# Designing a minibinder for a DUF2188 domain

The binder covers a surface of strands, short helical stretches and loops on a DUF2188 domain-containing protein from Xanthomonadaceae. Aromatic, aliphatic and charged side chains lie close together there. Every complex described here is a computer model, and every binding outcome is a prediction, not a measurement.

Target sequence: MPPISFTLRHNASTFDWVLVEDTGARASVHYLTRTAACADIACDAQVLSRGATVRIHGADGGYESEQRFAA

Starting minibinder, 92 residues: GEAAELEELSEAAHAEFAPQAPIDGRNRIGIPRPDGTITFYPRREFLLPAMLAVVQRDPERYRPQREVLYRLIERRLADDPETLRAFRRGRQ

Here is the predicted structure of the unmutated complex.
């Protein structure tokens, strides 16, 4: 099964981070911290027996890194 | 003191957002925004964003509570300097 692809970006208007599934199949979810978002993704990847990848942006909007989560 | 101020915000946030939040098949709380969109938070993470929303809708009414809330959020962000800087910049 292909991993679920996400983007995690800062949202200045809500002062938090937005987790967006890249296909749009899931509603976007907001988190106060990137750590909270990644904890949820790790849990989802495990529960669904499906991996995930997350493209994590910096607070200035630039792409910084990609993190992978095993099923 | 600070505890009373945070309790007032918490009560306001719960009264406004917790009972009627849309659920997208997950345990999420929706916070309506002035532009008509709804932002979703996990239920365990919704309270601070909800209190921010209460403050932002009526900043003069909640001015002392706002300062206490900002300090609480900054303490929550202490281990993530980039996010803390972005938060400080955005509230200016």
């Amino acid at each position: 099964m292909p991993p679920i692809s996400f983007t995690l970006r800062h949202n200045a208007s809500t002062f938090d981070w937005v987790l967006v599934e890249d296909t749009g199949a899931r509603a976007s979810v907001h988190y106060l911290t990137r750590t909270a978002a990644c904890a949820d993704i790790a849990c989802d990847a495990q529960v669904l027996s499906r991996g995930a990848t997350v493209r994590i942006h910096g607070a200035d909007g630039g792409y910084e890194s990609e993190q992978r989560f095993a099923a | 003191g600070e505890a009373a101020e945070l309790e007032e915000l918490s009560e306001a946030a719960h009264a406004e957002f917790a009972p009627q939040a849309p659920i997208d098949g997950r345990n999420r709380i929706g916070i309506p925004r002035p532009d008509g969109t709804i932002t979703f938070y996990p239920r365990r993470e919704f309270l601070l964003p909800a209190m921010l929303a209460v403050v932002q809708r009526d900043p003069e009414r909640y001015r002392p509570q706002r300062e206490v809330l900002y300090r609480l959020i900054e303490r929550r962000l202490a281990d993530d300097p980039e996010t803390l800087r972005a938060f400080r910049r955005g509230r200016q």

All changes are made in the binder. Each variant is compared with the parent, the best design up to that point.

## 1. Positions 73 and 82

Problem: What follows from changing isoleucine 73 to methionine in helix 3 and glutamate 82 to asparagine in helix 4?

Solution: The variant is predicted to bind more tightly and becomes the parent. Ile73 grazes target Leu32, whereas Met73 grazes target Phe15. Asn82 gives up glutamate's salt bridge to target Arg34 and its grip on target Gly58 and Ala59, only brushing the latter. Binder Arg76 and Asp80 also lose contacts, so the contacts do not explain the gain.

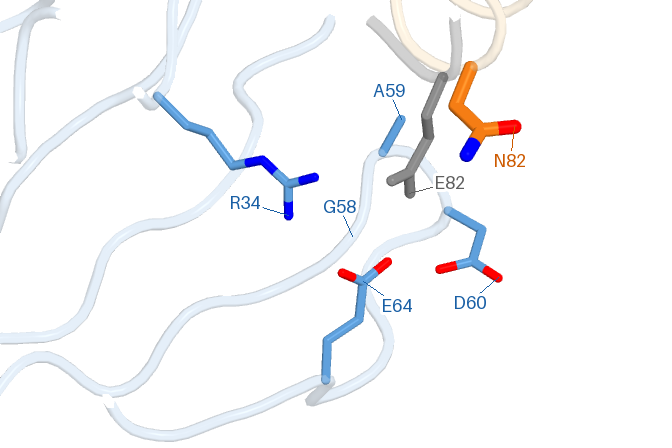
Glutamate 82 to asparagine near target Arg34, Gly58 and Ala59, with the old side chain gray, the new one orange and target residues blue. The close-ups each come from a single predicted structure, whose polar contacts are dashed; the text follows the consensus of the predictions, so the two can differ.

## 2. Position 87

Problem: What does changing phenylalanine 87 to leucine do in helix 4?

Solution: Predicted binding is much weaker. In the parent, Phe87 rests against target Phe15, and the leucine variant has no reliable bound arrangement. Leucine is hydrophobic too, but probably cannot replace the broad face of a ring.

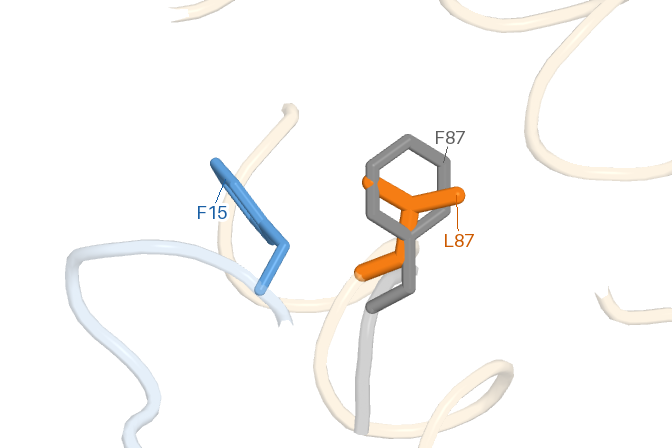
Phenylalanine 87 to leucine beside target Phe15, overlaid on the parent's pose.

## 3. Positions 33 and 87

Problem: How does arginine 33 to lysine, in strand 1, fare together with phenylalanine 87 to leucine?

Solution: This variant is expected to bind much more weakly. The parent sets Arg33 against target Thr14 and Phe87 against target Phe15, but the variant cannot be placed with confidence. Leu87 alone has the same effect, so we learn little about lysine.

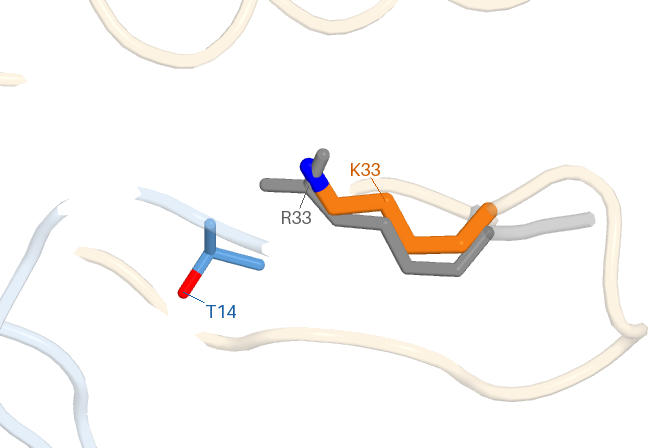
Arginine 33 to lysine beside target Thr14, overlaid on the parent's pose.

## 4. Positions 42 and 87

Problem: What happens with proline 42 to valine, in the loop after strand 2, plus phenylalanine 87 to tyrosine?

Solution: The model predicts much weaker binding. Pro42 lies against target Tyr31 in the parent, while the variant's placement is uncertain. Valine frees a backbone that proline restrains, and tyrosine adds a polar hydroxyl to the ring that meets target Phe15. Either could be responsible.

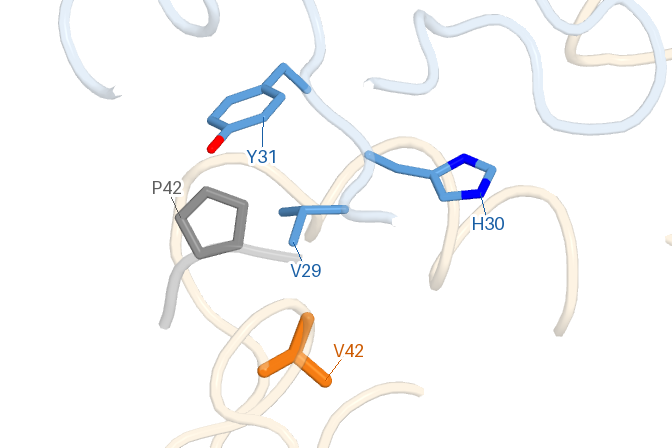
Proline 42 to valine near target Val29, His30 and Tyr31, overlaid on the parent's pose.

## 5. Position 82

Problem: What is the effect of changing asparagine 82 to glutamate?

Solution: The variant is predicted to bind more tightly and is carried forward. Where asparagine only brushes target Ala59, the longer glutamate lies against target Gly58 and Ala59, hydrogen-bonds to the Ala59 backbone and pairs with target Arg34. This apparently outweighs the like charge of nearby target Glu64. Met73 is now the only difference from the start, so it accounts for the net gain.

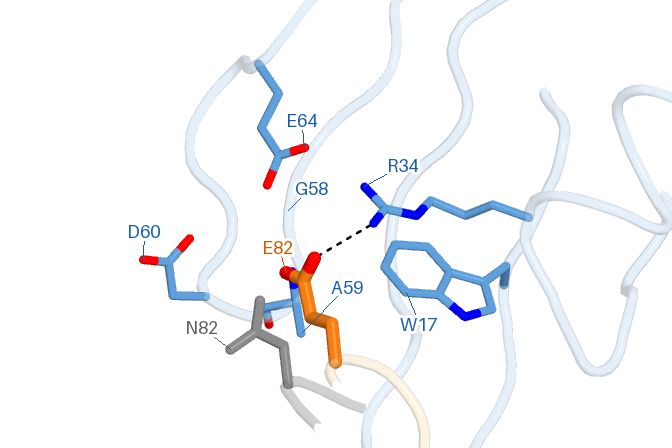
Asparagine 82 to glutamate among target Arg34, Gly58, Ala59 and Glu64.

## 6. Positions 73 and 80

Problem: What comes of methionine 73 to tryptophan with aspartate 80 to leucine, in the loop before helix 4?

Solution: Binding is predicted to be much weaker. In the parent, Met73 now contacts target Leu32, and Asp80 skims target Thr33 and Arg34. No dependable complex emerges for the variant. Tryptophan may be too bulky, or leucine may suit those polar neighbors poorly.

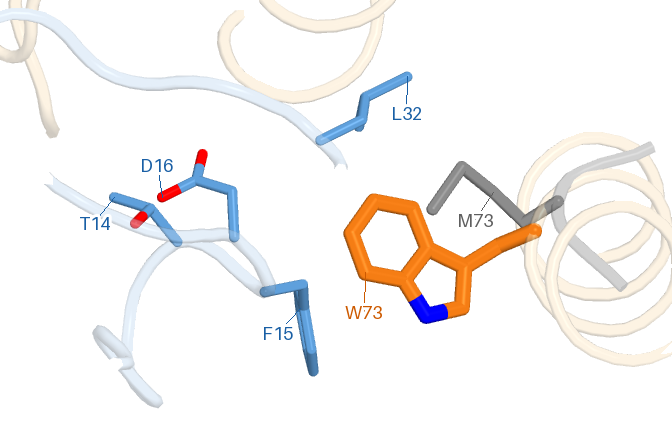
Methionine 73 to tryptophan near target Phe15 and Leu32, overlaid on the parent's pose.

## 7. Position 83

Problem: Does changing threonine 83 to valine matter in helix 4?

Solution: It does, as the variant is predicted to bind much more weakly. Thr83 hydrogen-bonds to target Trp17, and with valine the binder has no trustworthy pose. The two side chains are similar in shape, which points to the missing hydroxyl as the likely cause.

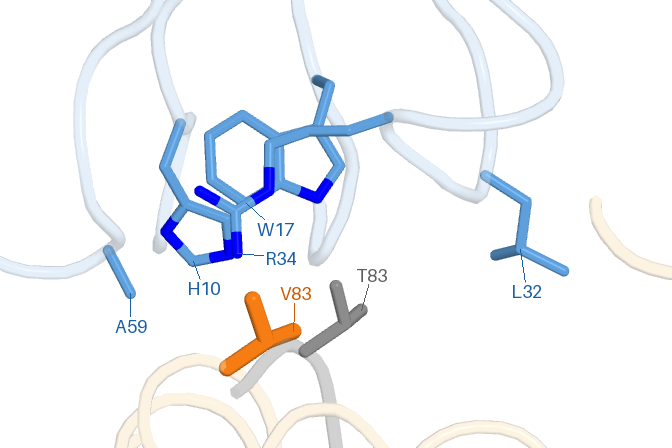
Threonine 83 to valine near target His10, Trp17 and Arg34.

## 8. Positions 26 and 90

Problem: What do arginine 26 to tyrosine, in a loop, and glycine 90 to isoleucine, in helix 4, do together?

Solution: They make predicted binding much weaker. Binder Arg26 forms salt bridges with target Asp40 and Asp44, whereas tyrosine only grazes the target's own Arg26. Ile90 presses on target Ala12 and Phe15, where glycine hardly reaches Phe15. The lost charge pairing is a plausible cause, though crowding by isoleucine is possible too.

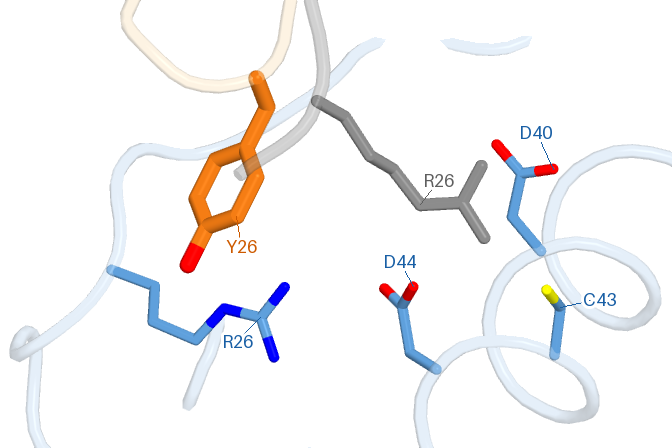
Arginine 26 to tyrosine near target Arg26, Asp40 and Asp44.

## 9. Positions 33 and 87

Problem: What if arginine 33 to glutamate accompanies phenylalanine 87 to leucine?

Solution: The variant is predicted to bind much more weakly. The parent's contacts with target Thr14 and Phe15 give way to an uncertain complex. A negative charge might be unwelcome near target Asp16, but Leu87 is enough to explain the result.

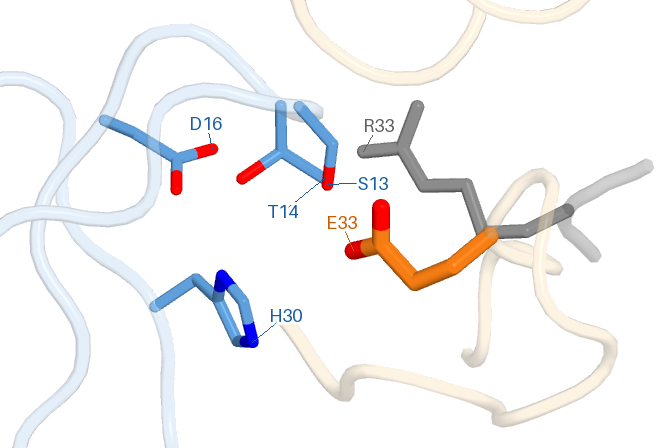
Arginine 33 to glutamate near target Thr14 and Asp16, overlaid on the parent's pose.

## 10. Positions 33 and 91

Problem: How does arginine 33 to lysine behave alongside arginine 91 to tyrosine, at the end of helix 4?

Solution: Much weaker binding is predicted. Lys33 keeps the charge but loosens arginine's contact with target Thr14. Tyr91 settles against target Phe15, which Arg91 only skims. The added aromatic contact does not rescue the pair, and neither change can be singled out.

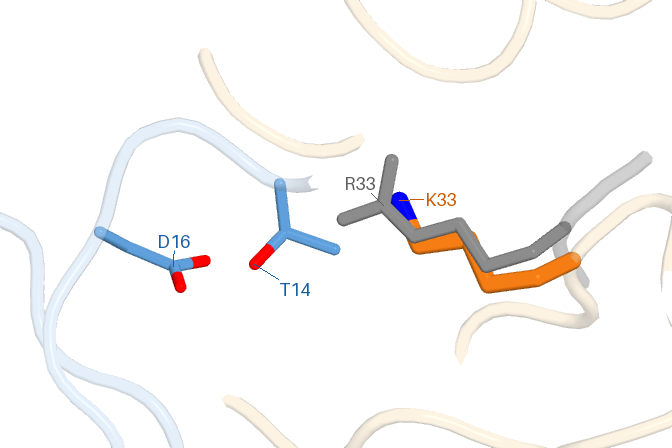
Arginine 33 to lysine beside target Thr14 and Asp16.

## 11. Position 42

Problem: What results from changing proline 42 to leucine?

Solution: This variant should bind much more weakly, the model predicts. Leucine keeps the contact with target Tyr31 and also reaches target Asp40. Extra contact need not help: a hydrophobic group may hinder that charged residue, and the loop may need proline's rigidity, which valine also removes.

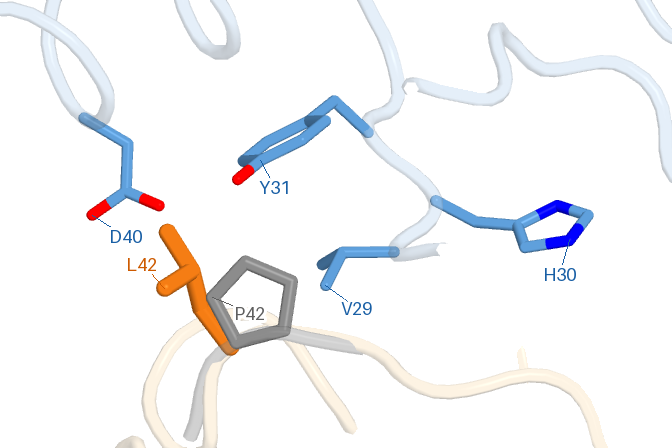
Proline 42 to leucine near target Tyr31 and Asp40.

## 12. Position 49

Problem: What does proline 49 to histidine do in helix 2?

Solution: The variant is predicted to bind more tightly and becomes the parent. Proline only grazes target Leu32, while histidine nestles against it. Binder Glu45 gains contact with target Tyr31 and a hydrogen bond to the Leu32 backbone, and binder Arg91 closes on target Phe15. Proline disrupts helical hydrogen bonding, so replacing it may also let helix 2 sit better.

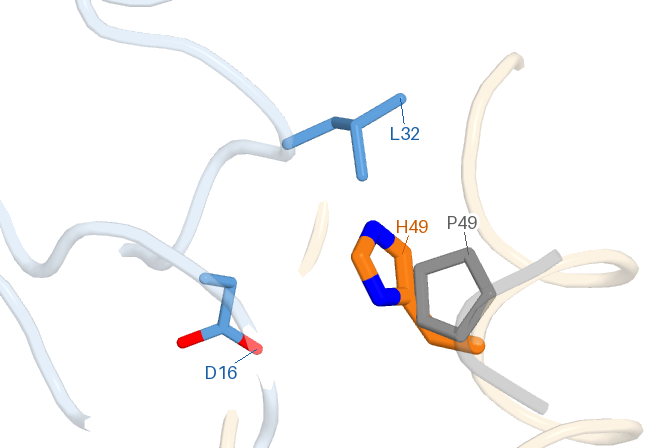
Proline 49 to histidine near target Asp16 and Leu32.

## 13. Positions 28 and 44

Problem: What follows from arginine 28 to phenylalanine, in a loop, with arginine 44 to lysine, in helix 2?

Solution: Predicted binding is weaker. Phe28 still touches target Val29 but lacks arginine's salt bridges to target Asp40 and Asp44, and Lys44 does not keep the bridge to Asp40. Binder Phe40 gains contacts along target residues 27 to 29, while binder Arg26, Arg33 and Tyr41 lose some. The combined loss of pairing with the aspartates may be the cost.

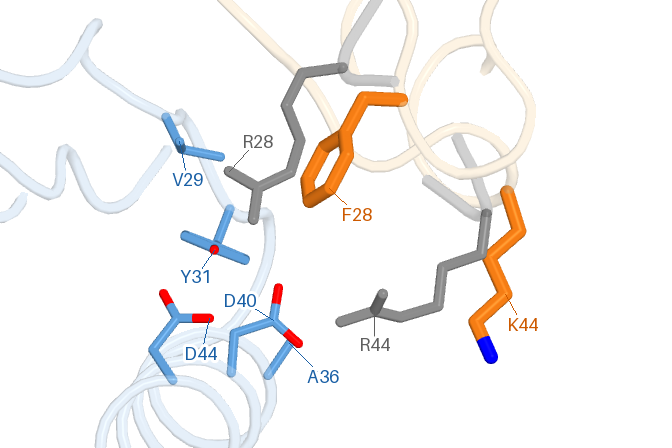
Arginine 28 to phenylalanine and arginine 44 to lysine near target Val29, Asp40 and Asp44.

## 14. Positions 45 and 77

Problem: How do glutamate 45 to isoleucine, in helix 2, and leucine 77 to phenylalanine, in helix 3, affect the design?

Solution: The variant is expected to bind much more weakly. Both original residues lie against target Leu32, and Glu45 also bonds to its backbone and touches target Tyr31. Neither replacement holds a steady contact. The binder shifts, and its Arg26 and Arg28 lose salt bridges, suggesting that the fit around Leu32 helps position the whole interface.

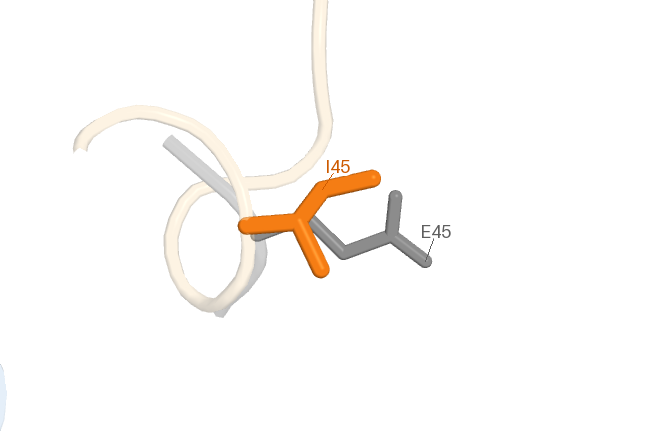
Glutamate 45 to isoleucine, with the parent overlaid on the new pose and no target residue close enough to draw.

## 15. Position 8

Problem: What happens on changing glutamate 8 to alanine in helix 1?

Solution: Predicted binding is about the same, and the parent stays. Neither side chain makes lasting contact with the target, and both suit a helix.

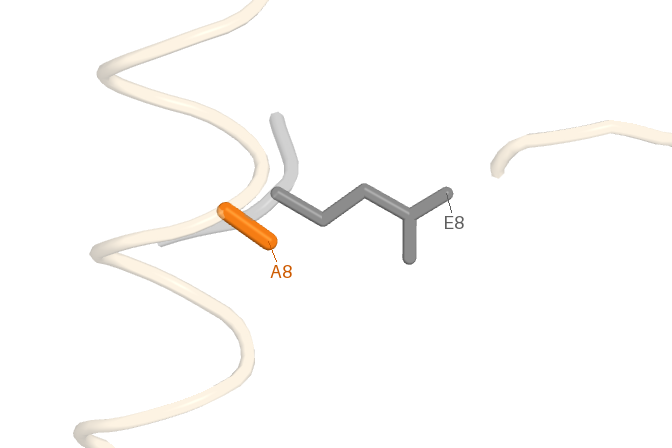
Glutamate 8 to alanine, with no target residue close enough to draw.

## 16. Positions 82 and 86

Problem: What is the effect of glutamate 82 to leucine with alanine 86 to phenylalanine, both in helix 4?

Solution: The pair is predicted to bind more weakly. Leu82 leans on target Trp17, abandoning target Arg34, Gly58 and Ala59. Phe86 keeps alanine's contact with target His10 and adds Trp17 and Gly58. Binder Phe40 gains contacts, while binder Arg33 and Tyr41 lose some. The added hydrophobic bulk seems a poor trade for the polar interactions.

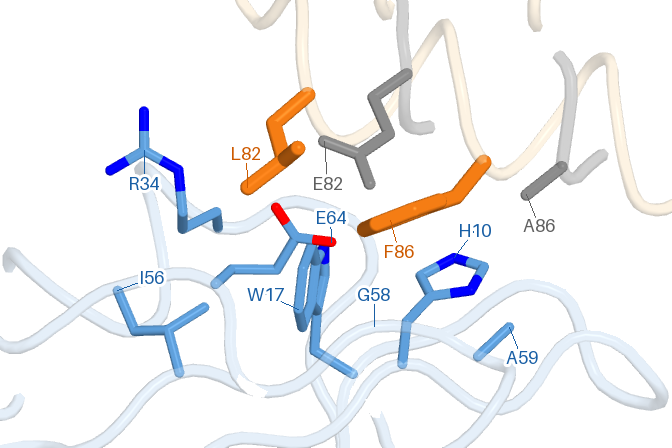
Glutamate 82 to leucine and alanine 86 to phenylalanine near target His10, Trp17, Arg34 and Gly58.

## 17. Positions 28 and 70

Problem: How does arginine 28 to isoleucine fare with tyrosine 70 to phenylalanine, in helix 3?

Solution: The prediction is for weaker binding. Ile28 retains target Val29 but cannot pair with target Asp40 and Asp44, and binder Tyr41 stops resting on target Asp16. Position 70 has no steady target contact either way, though its hydroxyl could matter within the binder. The cause remains unresolved.

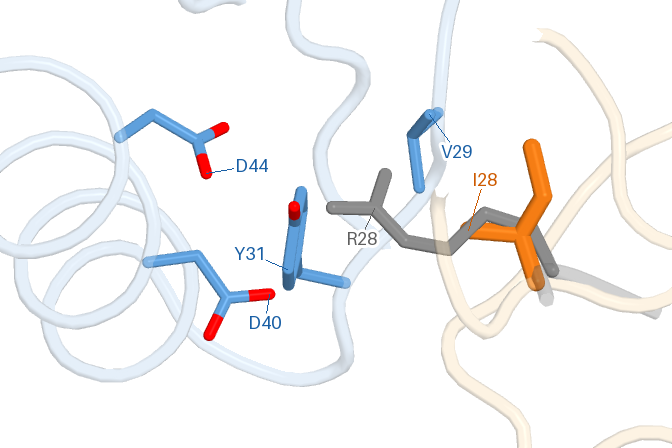
Arginine 28 to isoleucine near target Val29, Asp40 and Asp44.

## 18. Position 82

Problem: What does changing glutamate 82 to glutamine do?

Solution: The variant is predicted to bind about as tightly, and is not adopted. Glutamine keeps the contacts with target Gly58 and Ala59, including the backbone hydrogen bond. It loses the salt bridge to target Arg34 but replaces repulsion from target Glu64 with a hydrogen bond. Set beside asparagine and leucine, this suggests that reach and polarity matter more than charge.

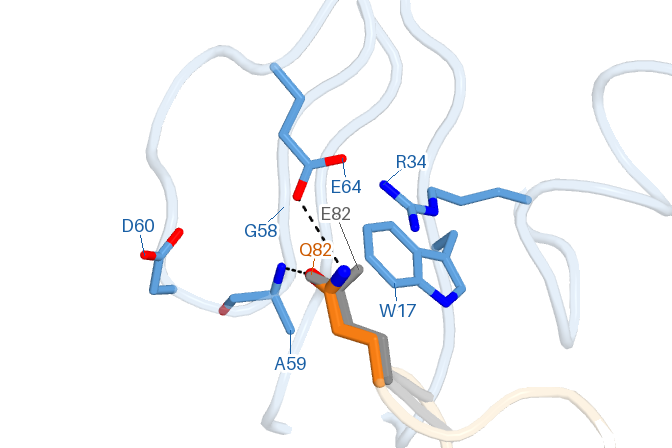
Glutamate 82 to glutamine among target Arg34, Gly58, Ala59 and Glu64.

## 19. Position 28

Problem: What comes of changing arginine 28 to tyrosine?

Solution: Predicted binding is essentially unchanged, and the parent is kept. Tyrosine holds the contact with target Val29 without the salt bridges to target Asp40 and Asp44. Those bridges therefore look dispensable here, and the weaker predictions for the Phe28 and Ile28 variants may owe more to side-chain fit or their accompanying changes.

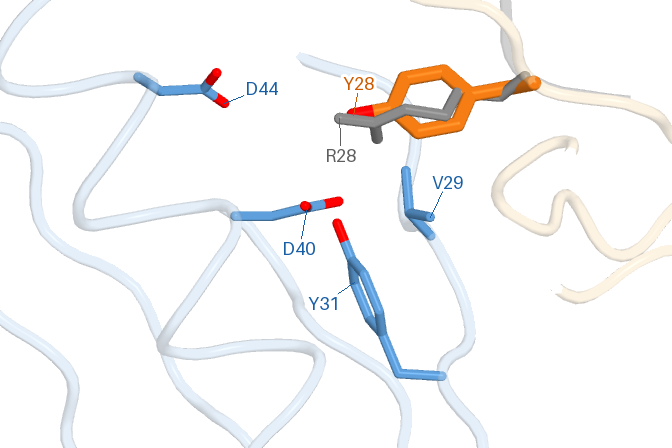
Arginine 28 to tyrosine near target Val29, Asp40 and Asp44.

## What the target favors

The best design is variant 12, which carries isoleucine 73 to methionine and proline 49 to histidine. It is predicted to bind much more tightly than the start, with a confidently modeled interface.

Final sequence: GEAAELEELSEAAHAEFAPQAPIDGRNRIGIPRPDGTITFYPRREFLLHAMLAVVQRDPERYRPQREVLYRLMERRLADDPETLRAFRRGRQ

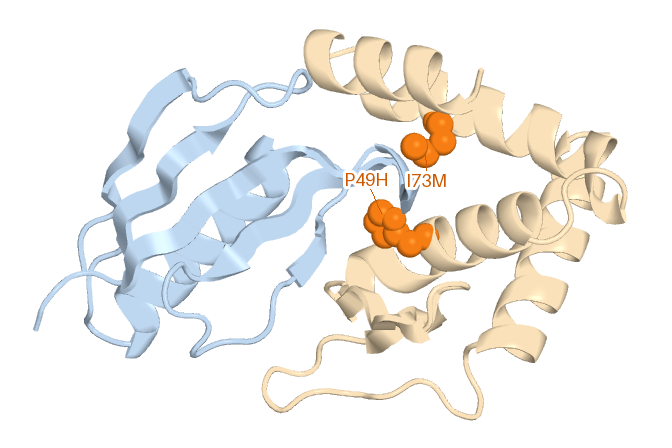
The final complex, with the target pale blue, the binder pale orange and side chains that differ from the start as orange spheres.

The predictions favor a snug fit around target Leu32, supplied by binder Glu45, Leu48, His49, Met73 and Leu77. Next to it, binder strand 2 pairs with the backbone of target His30, and binder Pro42 meets target Tyr31. On helix 4, they favor phenylalanine at 87 against target Phe15, a hydroxyl at 83 for target Trp17, and glutamate or glutamine at 82 to reach the backbone of target Ala59.

Arginines at binder positions 26 and 44, facing target Asp44 and Asp40, and at 33, against target Thr14, look worth keeping, although none is changed alone. Position 28 accepts tyrosine, and position 8 accepts alanine. The predictions disfavor leucine at 42 or 87, valine at 83 and the shorter asparagine at 82, and they caution against trading polar contacts for hydrophobic bulk.